Client: The target is a TRUD domain-containing protein: MQYHLASYYLPHEKPMVMIEKVHFVDEQQCICSVEVNKQGILSPFLNEDDALPNFYAIELMAQTIGVWNGYHGMVNYQKPTLGMLLGGRAIKSTLNAFPYNSHLMIHADLVLNDAKLANFECKITINQQIVTTGKLNVYEPDECELDNLFGQQRFG

The starting nanobody, numbered sequentially, is: QVQLVESGGGLVQPGGSLRLSCAASGFISDNYIMAWFRQAPGKEREGVSWLHLQYGATTYVDSVKDRFTISRHNANNTVYLQMNMLKPEDTAIYYCAAFRLGLIFGNKNGGNYWGQGTQVTVSS

Structure prediction before any mutation:
Amino acid sequence: MQYHLASYYLPHEKPMVMIEKVHFVDEQQCICSVEVNKQGILSPFLNEDDALPNFYAIELMAQTIGVWNGYHGMVNYQKPTLGMLLGGRAIKSTLNAFPYNSHLMIHADLVLNDAKLANFECKITINQQIVTTGKLNVYEPDECELDNLFGQQRFG
Amino acid sequence: QVQLVESGGGLVQPGGSLRLSCAASGFISDNYIMAWFRQAPGKEREGVSWLHLQYGATTYVDSVKDRFTISRHNANNTVYLQMNMLKPEDTAIYYCAAFRLGLIFGNKNGGNYWGQGTQVTVSS
Repeated sequence: MQYHLASYYLPHEKPMVMIEKVHFVDEQQCICSVEVNKQGILSPFLNEDDALPNFYAIELMAQTIGVWNGYHGMVNYQKPTLGMLLGGRAIKSTLNAFPYNSHLMIHADLVLNDAKLANFECKITINQQIVTTGKLNVYEPDECELDNLFGQQRFG
Repeated sequence: QVQLVESGGGLVQPGGSLRLSCAASGFISDNYIMAWFRQAPGKEREGVSWLHLQYGATTYVDSVKDRFTISRHNANNTVYLQMNMLKPEDTAIYYCAAFRLGLIFGNKNGGNYWGQGTQVTVSS
């Protein structure tokens, strides 16, 4: 299966696209990747050691869920809904920062999809070793909530 | 809804200093990255500096490293860019930006806020 870049499925614009390639999407999971280097899309977020601080892990996971949702919205000819992160829990990491030149693989596995709430179990691997795990809860706001939060600027 | 207003631009001689301010109206939580961008005449807008509000982490494009400092005033919605040792190449319109983290999907403009810009001119 050939996929577009992650940005194709995401509403994000530069510099906030923080994942790059889509490797797999089905009804239950999504796998994306990004390179930690100064020449790529993560360059604005690197620390003085040119590593990505681990507190960005939740955003990498959230954007991988975003690819899952955007892919299914496009395949089904349905408008992707605006999703909001309610929170991440049980975030555990073995690294303070993802090292320079590492290849991050981000996995999001759908656990529950109930009307306007979804739960994902996520992980990040380097060389097939898990370095971060987390559980992310997302919800779909209605159009009234979107208008109250973003107003007219969401269309500009 | 967030609105951003820049101030502090102006005309300065090479080697001089300026301090830009970005005042945010509306609620800005720790779930944002604040940033400064600039656009010189005839060039694309480029990122200059980033500040992660929750963790205080900062980054800079190489061309301004050790000359520019991004900071946040305690407990308020104001972000600063201290620009030292200014060069003619720093001449640009400087924009403040705020980028909300944790958006999974939505429209292309959701959670991204930009100011209208402030002119910085470095000239003798």

Consultant: All the structures and binding effects we discuss are computed predictions, not measurements.

Client: Weaker or stronger: the binder with F99I?

Consultant: Weaker, by prediction. Phe99, in the binder's CDR3 loop, rests against the target's Pro15 and Met16. Isoleucine keeps only Met16. New contacts elsewhere, including a salt bridge from binder Arg45 to target Glu13, apparently cannot make up for the ring's reach.

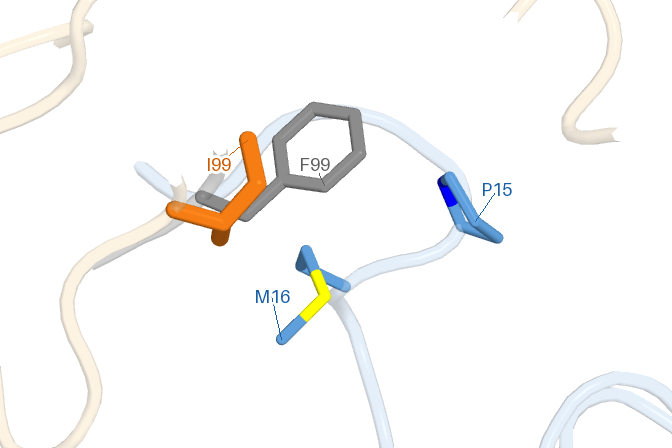
F99I beside target Pro15 and Met16, with the old side chain gray, the new one orange and target residues blue. In every panel, a dashed line is a polar contact in that particular model; the text follows the consensus of the predictions, so the two can differ.

Client: Will L101Y let the binder engage the target more strongly?

Consultant: No, less strongly in the model. Leu101 in CDR3 lies against target Glu59. Tyrosine keeps that contact and adds Met16, but the binder shifts, suggesting that the larger ring is awkward to accommodate.

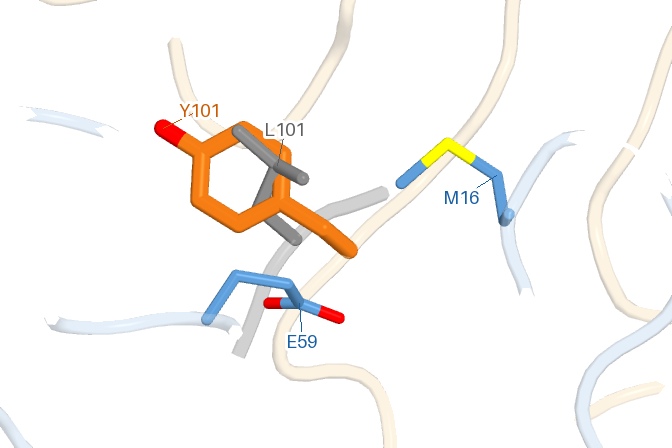
L101Y with target Met16 and Glu59.

Client: True or false: I104F would cost the binder some of its binding.

Consultant: False; predicted binding is retained. Ile104 in CDR3 sits among target Ala62, Ile65, Gly83, Met84 and Val138, with a backbone hydrogen bond to Gly83. Phenylalanine preserves all this and reaches Gly66 as the pose adjusts. This hydrophobic pocket seems to accept extra bulk without rewarding it, so Ile104 stays.

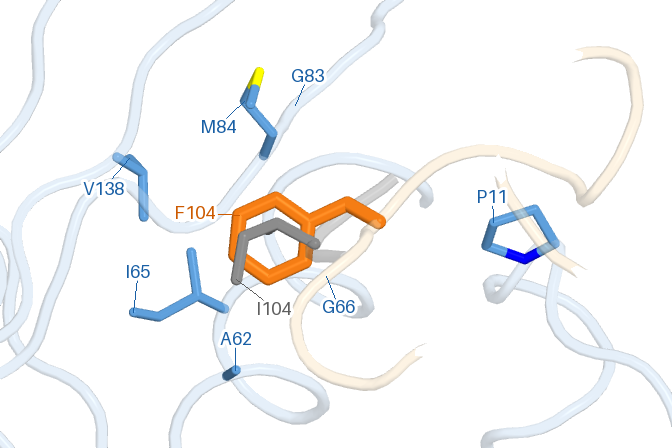
I104F among target Ala62, Ile65, Gly66, Gly83, Met84 and Val138.

Client: Is it true that L103Y would leave binding unaffected?

Consultant: Yes, essentially unaffected, as modelled. Leu103 in CDR3 touches target Met84, and its backbone hydrogen-bonds to His12. Tyrosine trades these for contact with Phe150, while the binder moves and its Ile104 fits less closely against target Gly83. The exchange appears to break even and is not kept.

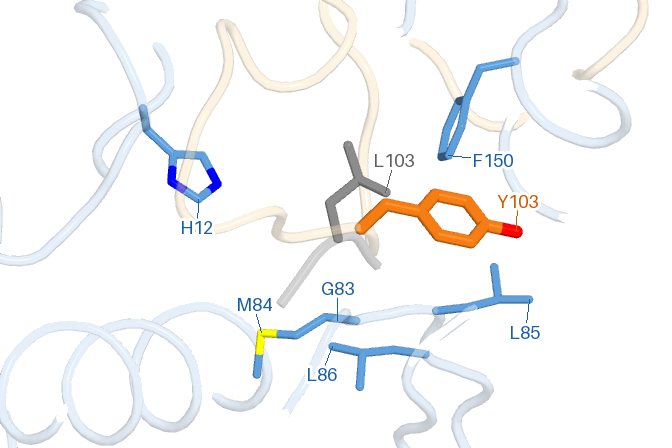
L103Y with target His12, Gly83, Met84 and Phe150.

Client: What happens to affinity when G102H is introduced?

Consultant: Predicted affinity holds steady. The backbone of Gly102 in CDR3 hydrogen-bonds to target Glu59 and Leu85. Histidine loses the Leu85 bond, but its side chain bonds to Glu59 and meets Ile58 and Met84, which may compensate. The parent sequence keeps glycine.

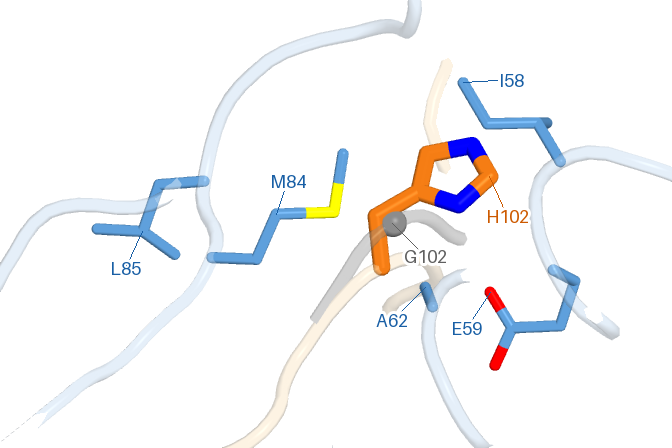
G102H with target Ile58, Glu59, Met84 and Leu85.

Client: Weaker or stronger: the design with N109Q?

Consultant: Neither, according to the prediction. Asn109 in CDR3 leans on target Arg154, whereas glutamine makes a backbone hydrogen bond to Gln153. The pose changes, and binder Phe105 loses touch with target Thr81 and Leu82. The longer amide brings no net benefit and is left out.

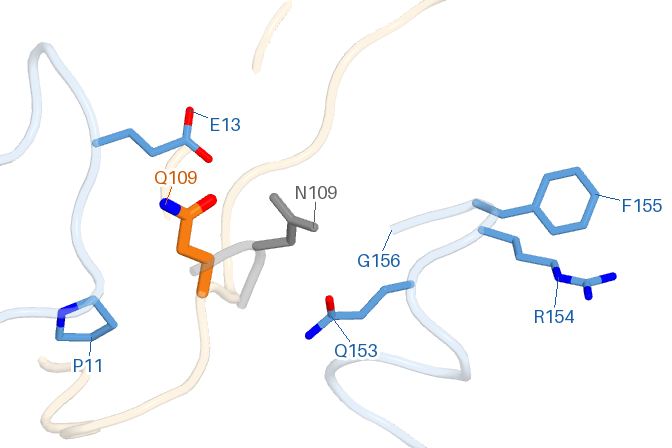
N109Q near target Gln153 and Arg154.

Client: Will I33W let the binder engage the target more strongly?

Consultant: No, it is expected to bind far less strongly. Ile33 in CDR1 nestles against target Phe45 and Tyr56. With tryptophan, the binder cannot be placed reliably, so there are no new contacts to interpret. The bulky indole may simply not fit beside those rings.

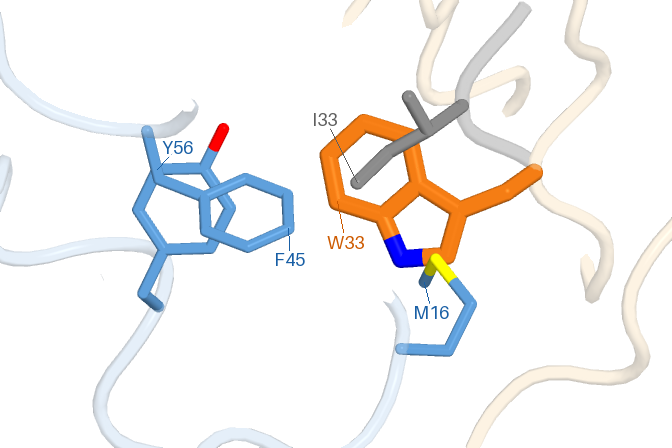
I33W with target Met16, Phe45 and Tyr56.

Client: True or false: G102P would cost the binder some binding.

Consultant: True, binding is lost in the model. Proline touches target Leu85 but gives up glycine's hydrogen bonds to Glu59 and Leu85. Binder Leu103 picks up a bond to Glu59 in the altered pose, yet Phe99 leaves target Pro15, and Ile104 loosens from target Gly83 and Val138. Since histidine is tolerated here, proline's rigid backbone and missing amide hydrogen are likelier causes than size.

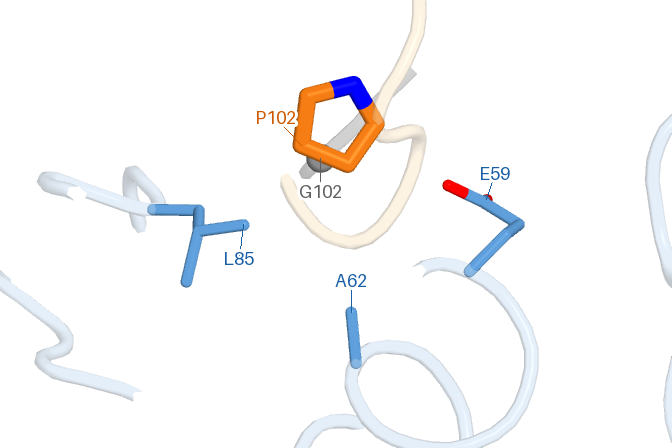
G102P with target Glu59, Ala62 and Leu85.

Client: Is it true that L101K would leave binding unaffected?

Consultant: No, computed binding drops. Lysine could in principle pair with target Glu59, which leucine lies against, but it only grazes Glu59 and Met16. The binder also shifts, separating its Ile33 from target Tyr56 and bringing its Lys65 near the like-charged target Lys38. Together with tyrosine's result, this suggests that leucine's fit matters more than added polarity.

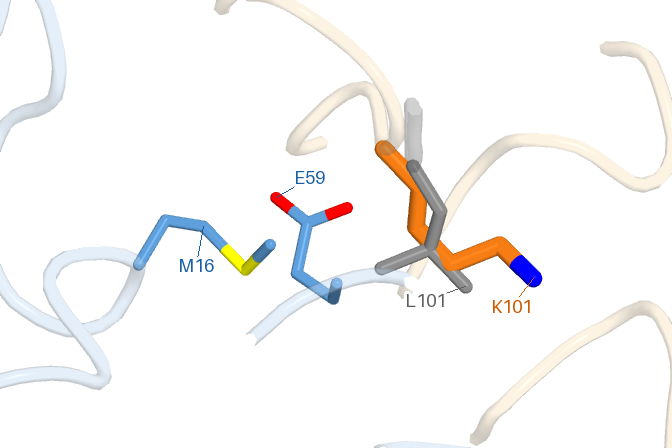
L101K with target Met16 and Glu59.

Client: What happens to affinity with H52I?

Consultant: Predicted affinity falls sharply. His52 in CDR2 sits against target Phe55 and Tyr56, while isoleucine scarcely reaches Tyr56. The salt bridge from binder Asp62 to target Lys38 also disappears. A flat ring probably suits this aromatic surface better than a branched chain.

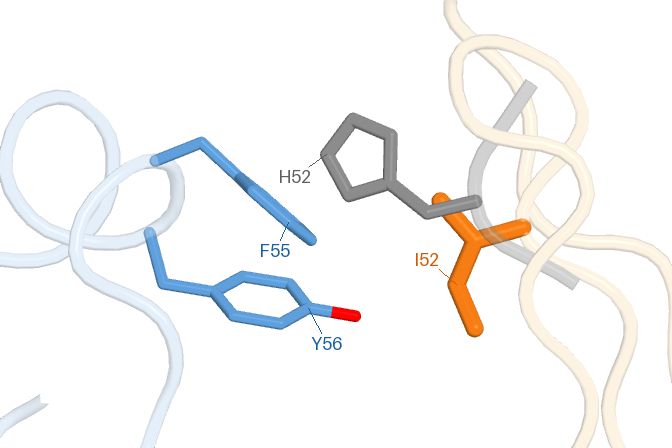
H52I with target Phe55 and Tyr56.

Client: Weaker or stronger: the binder with N109G?

Consultant: Stronger, by prediction. Glycine gives up asparagine's contact with target Arg154 and hydrogen-bonds, backbone to backbone, with Pro11. The binder's neighboring Lys108 now touches target Pro11 and bonds to the backbones of Ser7 and Leu10. Removing the side chain may let the loop settle against this stretch. This design becomes the parent sequence.

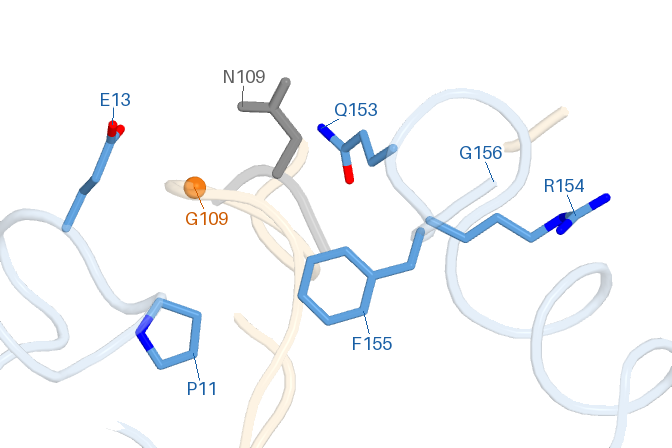
N109G near target Pro11, Glu13, Gln153 and Arg154.

Client: Will F99V let this new parent sequence engage the target more strongly?

Consultant: No, far less strongly in the model. Like isoleucine, valine keeps target Met16 but loses Pro15, and here binder Ile33 also parts from target Phe45. Both smaller side chains seem unable to span the patch that phenylalanine covers. Phe99 stays.

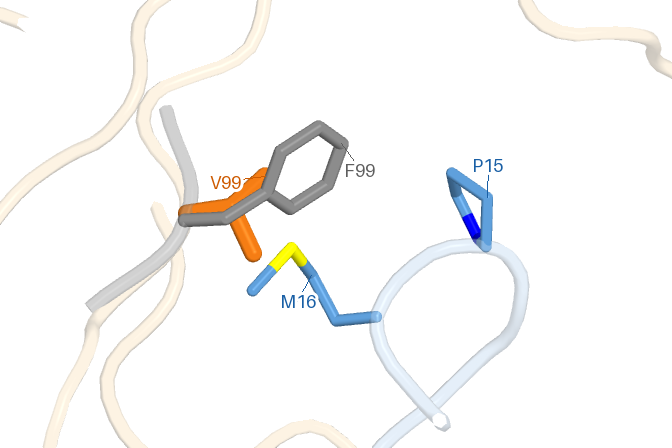
F99V with target Pro15 and Met16.

Client: True or false: F105S would cost the binder some binding.

Consultant: False; it is predicted to gain binding. In the parent sequence, Phe105 of CDR3 lies over target Leu82 and Gly83. With serine, a hydrogen bond forms between its backbone and that of Gly83. A small residue may allow a closer approach to this target strand, worth more than the ring's contact. F105S joins N109G in the parent sequence.

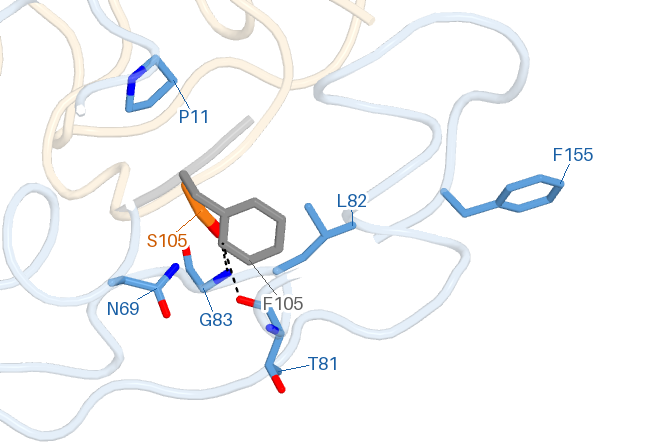
F105S with target Asn69, Thr81, Leu82 and Gly83.

Client: Is it true that N107P would leave binding unaffected?

Consultant: No, modelled binding rises. Asn107 in CDR3 only brushes target Pro11, whereas proline fits against Phe150, Gln153 and Arg154. Its ring offers a compact nonpolar surface and may also steady the loop. This mutation is carried forward too.

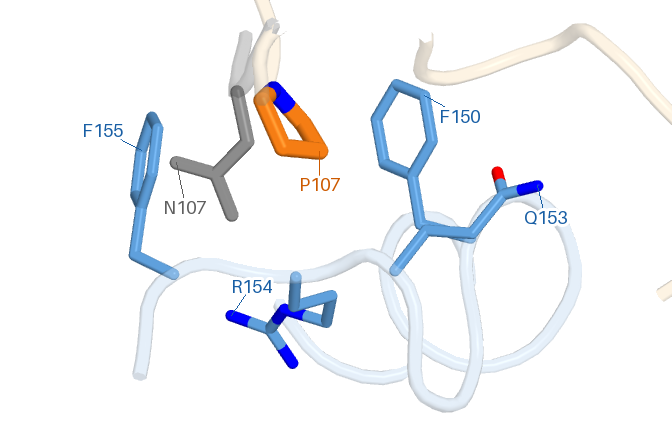
N107P with target Phe150, Gln153 and Arg154.

Client: What happens to affinity when G109H is introduced?

Consultant: Computed affinity falls. Histidine preserves glycine's backbone bond to target Pro11 and both touches and hydrogen-bonds to Glu13, but binder Lys108 loses its bond to the backbone of target His12. The contacts alone do not clearly explain the drop. A side chain here may hinder Lys108, as asparagine seems to.

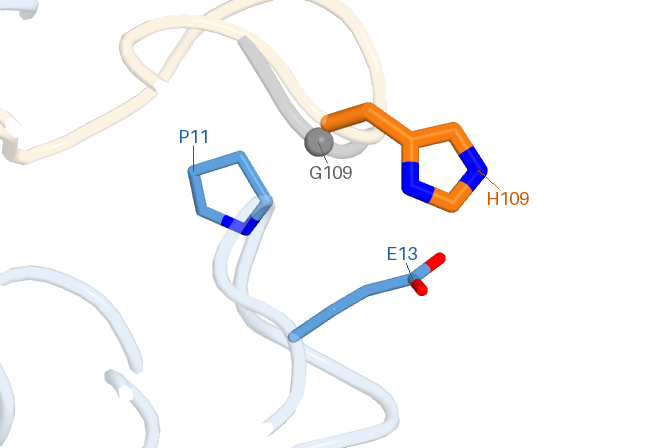
G109H with target Pro11 and Glu13.

Client: Which design is best overall?

Consultant: The one with F105S+N107P+N109G. It is predicted to bind far better than the starting nanobody, and its interface is modelled with confidence. Its sequence is: QVQLVESGGGLVQPGGSLRLSCAASGFISDNYIMAWFRQAPGKEREGVSWLHLQYGATTYVDSVKDRFTISRHNANNTVYLQMNMLKPEDTAIYYCAAFRLGLISGPKGGGNYWGQGTQVTVSS

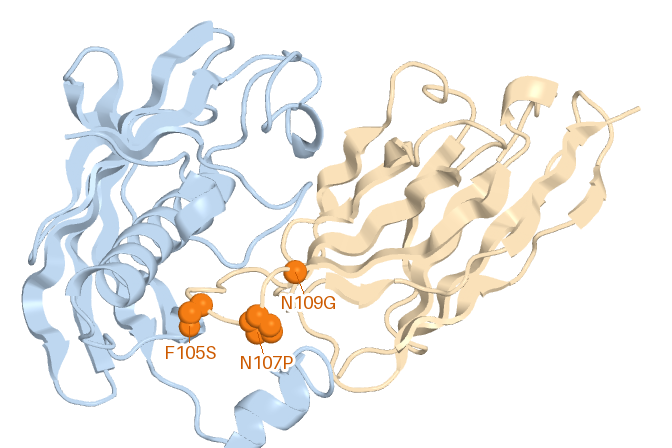
The whole final complex, with the target pale blue, the binder pale orange and the side chains changed by F105S+N107P+N109G as orange spheres.

Client: What does this target want from a binder?

Consultant: The predictions favor closely fitted side chains over the target's nonpolar patches. Binder Ile33 and the flat ring of His52 cover target Phe45, Phe55 and Tyr56 between them. The binder's aromatic Phe99 spans target Pro15 and Met16, and its Leu101 rests on target Glu59. Isoleucine or phenylalanine at binder position 104 fills the pocket around target Ile65, Met84 and Val138.

Along the rest of CDR3, they favor backbone hydrogen bonds and compact residues: Gly102 bonding to target Glu59, Ser105 against target Gly83, Pro107 against target Phe150, and Gly109 beside target Pro11, with binder Lys108 reaching the nearby target backbone. Histidine at 102 and tyrosine at 103 are tolerated without gain.

They disfavor tryptophan at binder position 33, branched aliphatic replacements for the rings at 52 and 99, tyrosine or lysine at 101, proline at 102, and histidine in place of Gly109.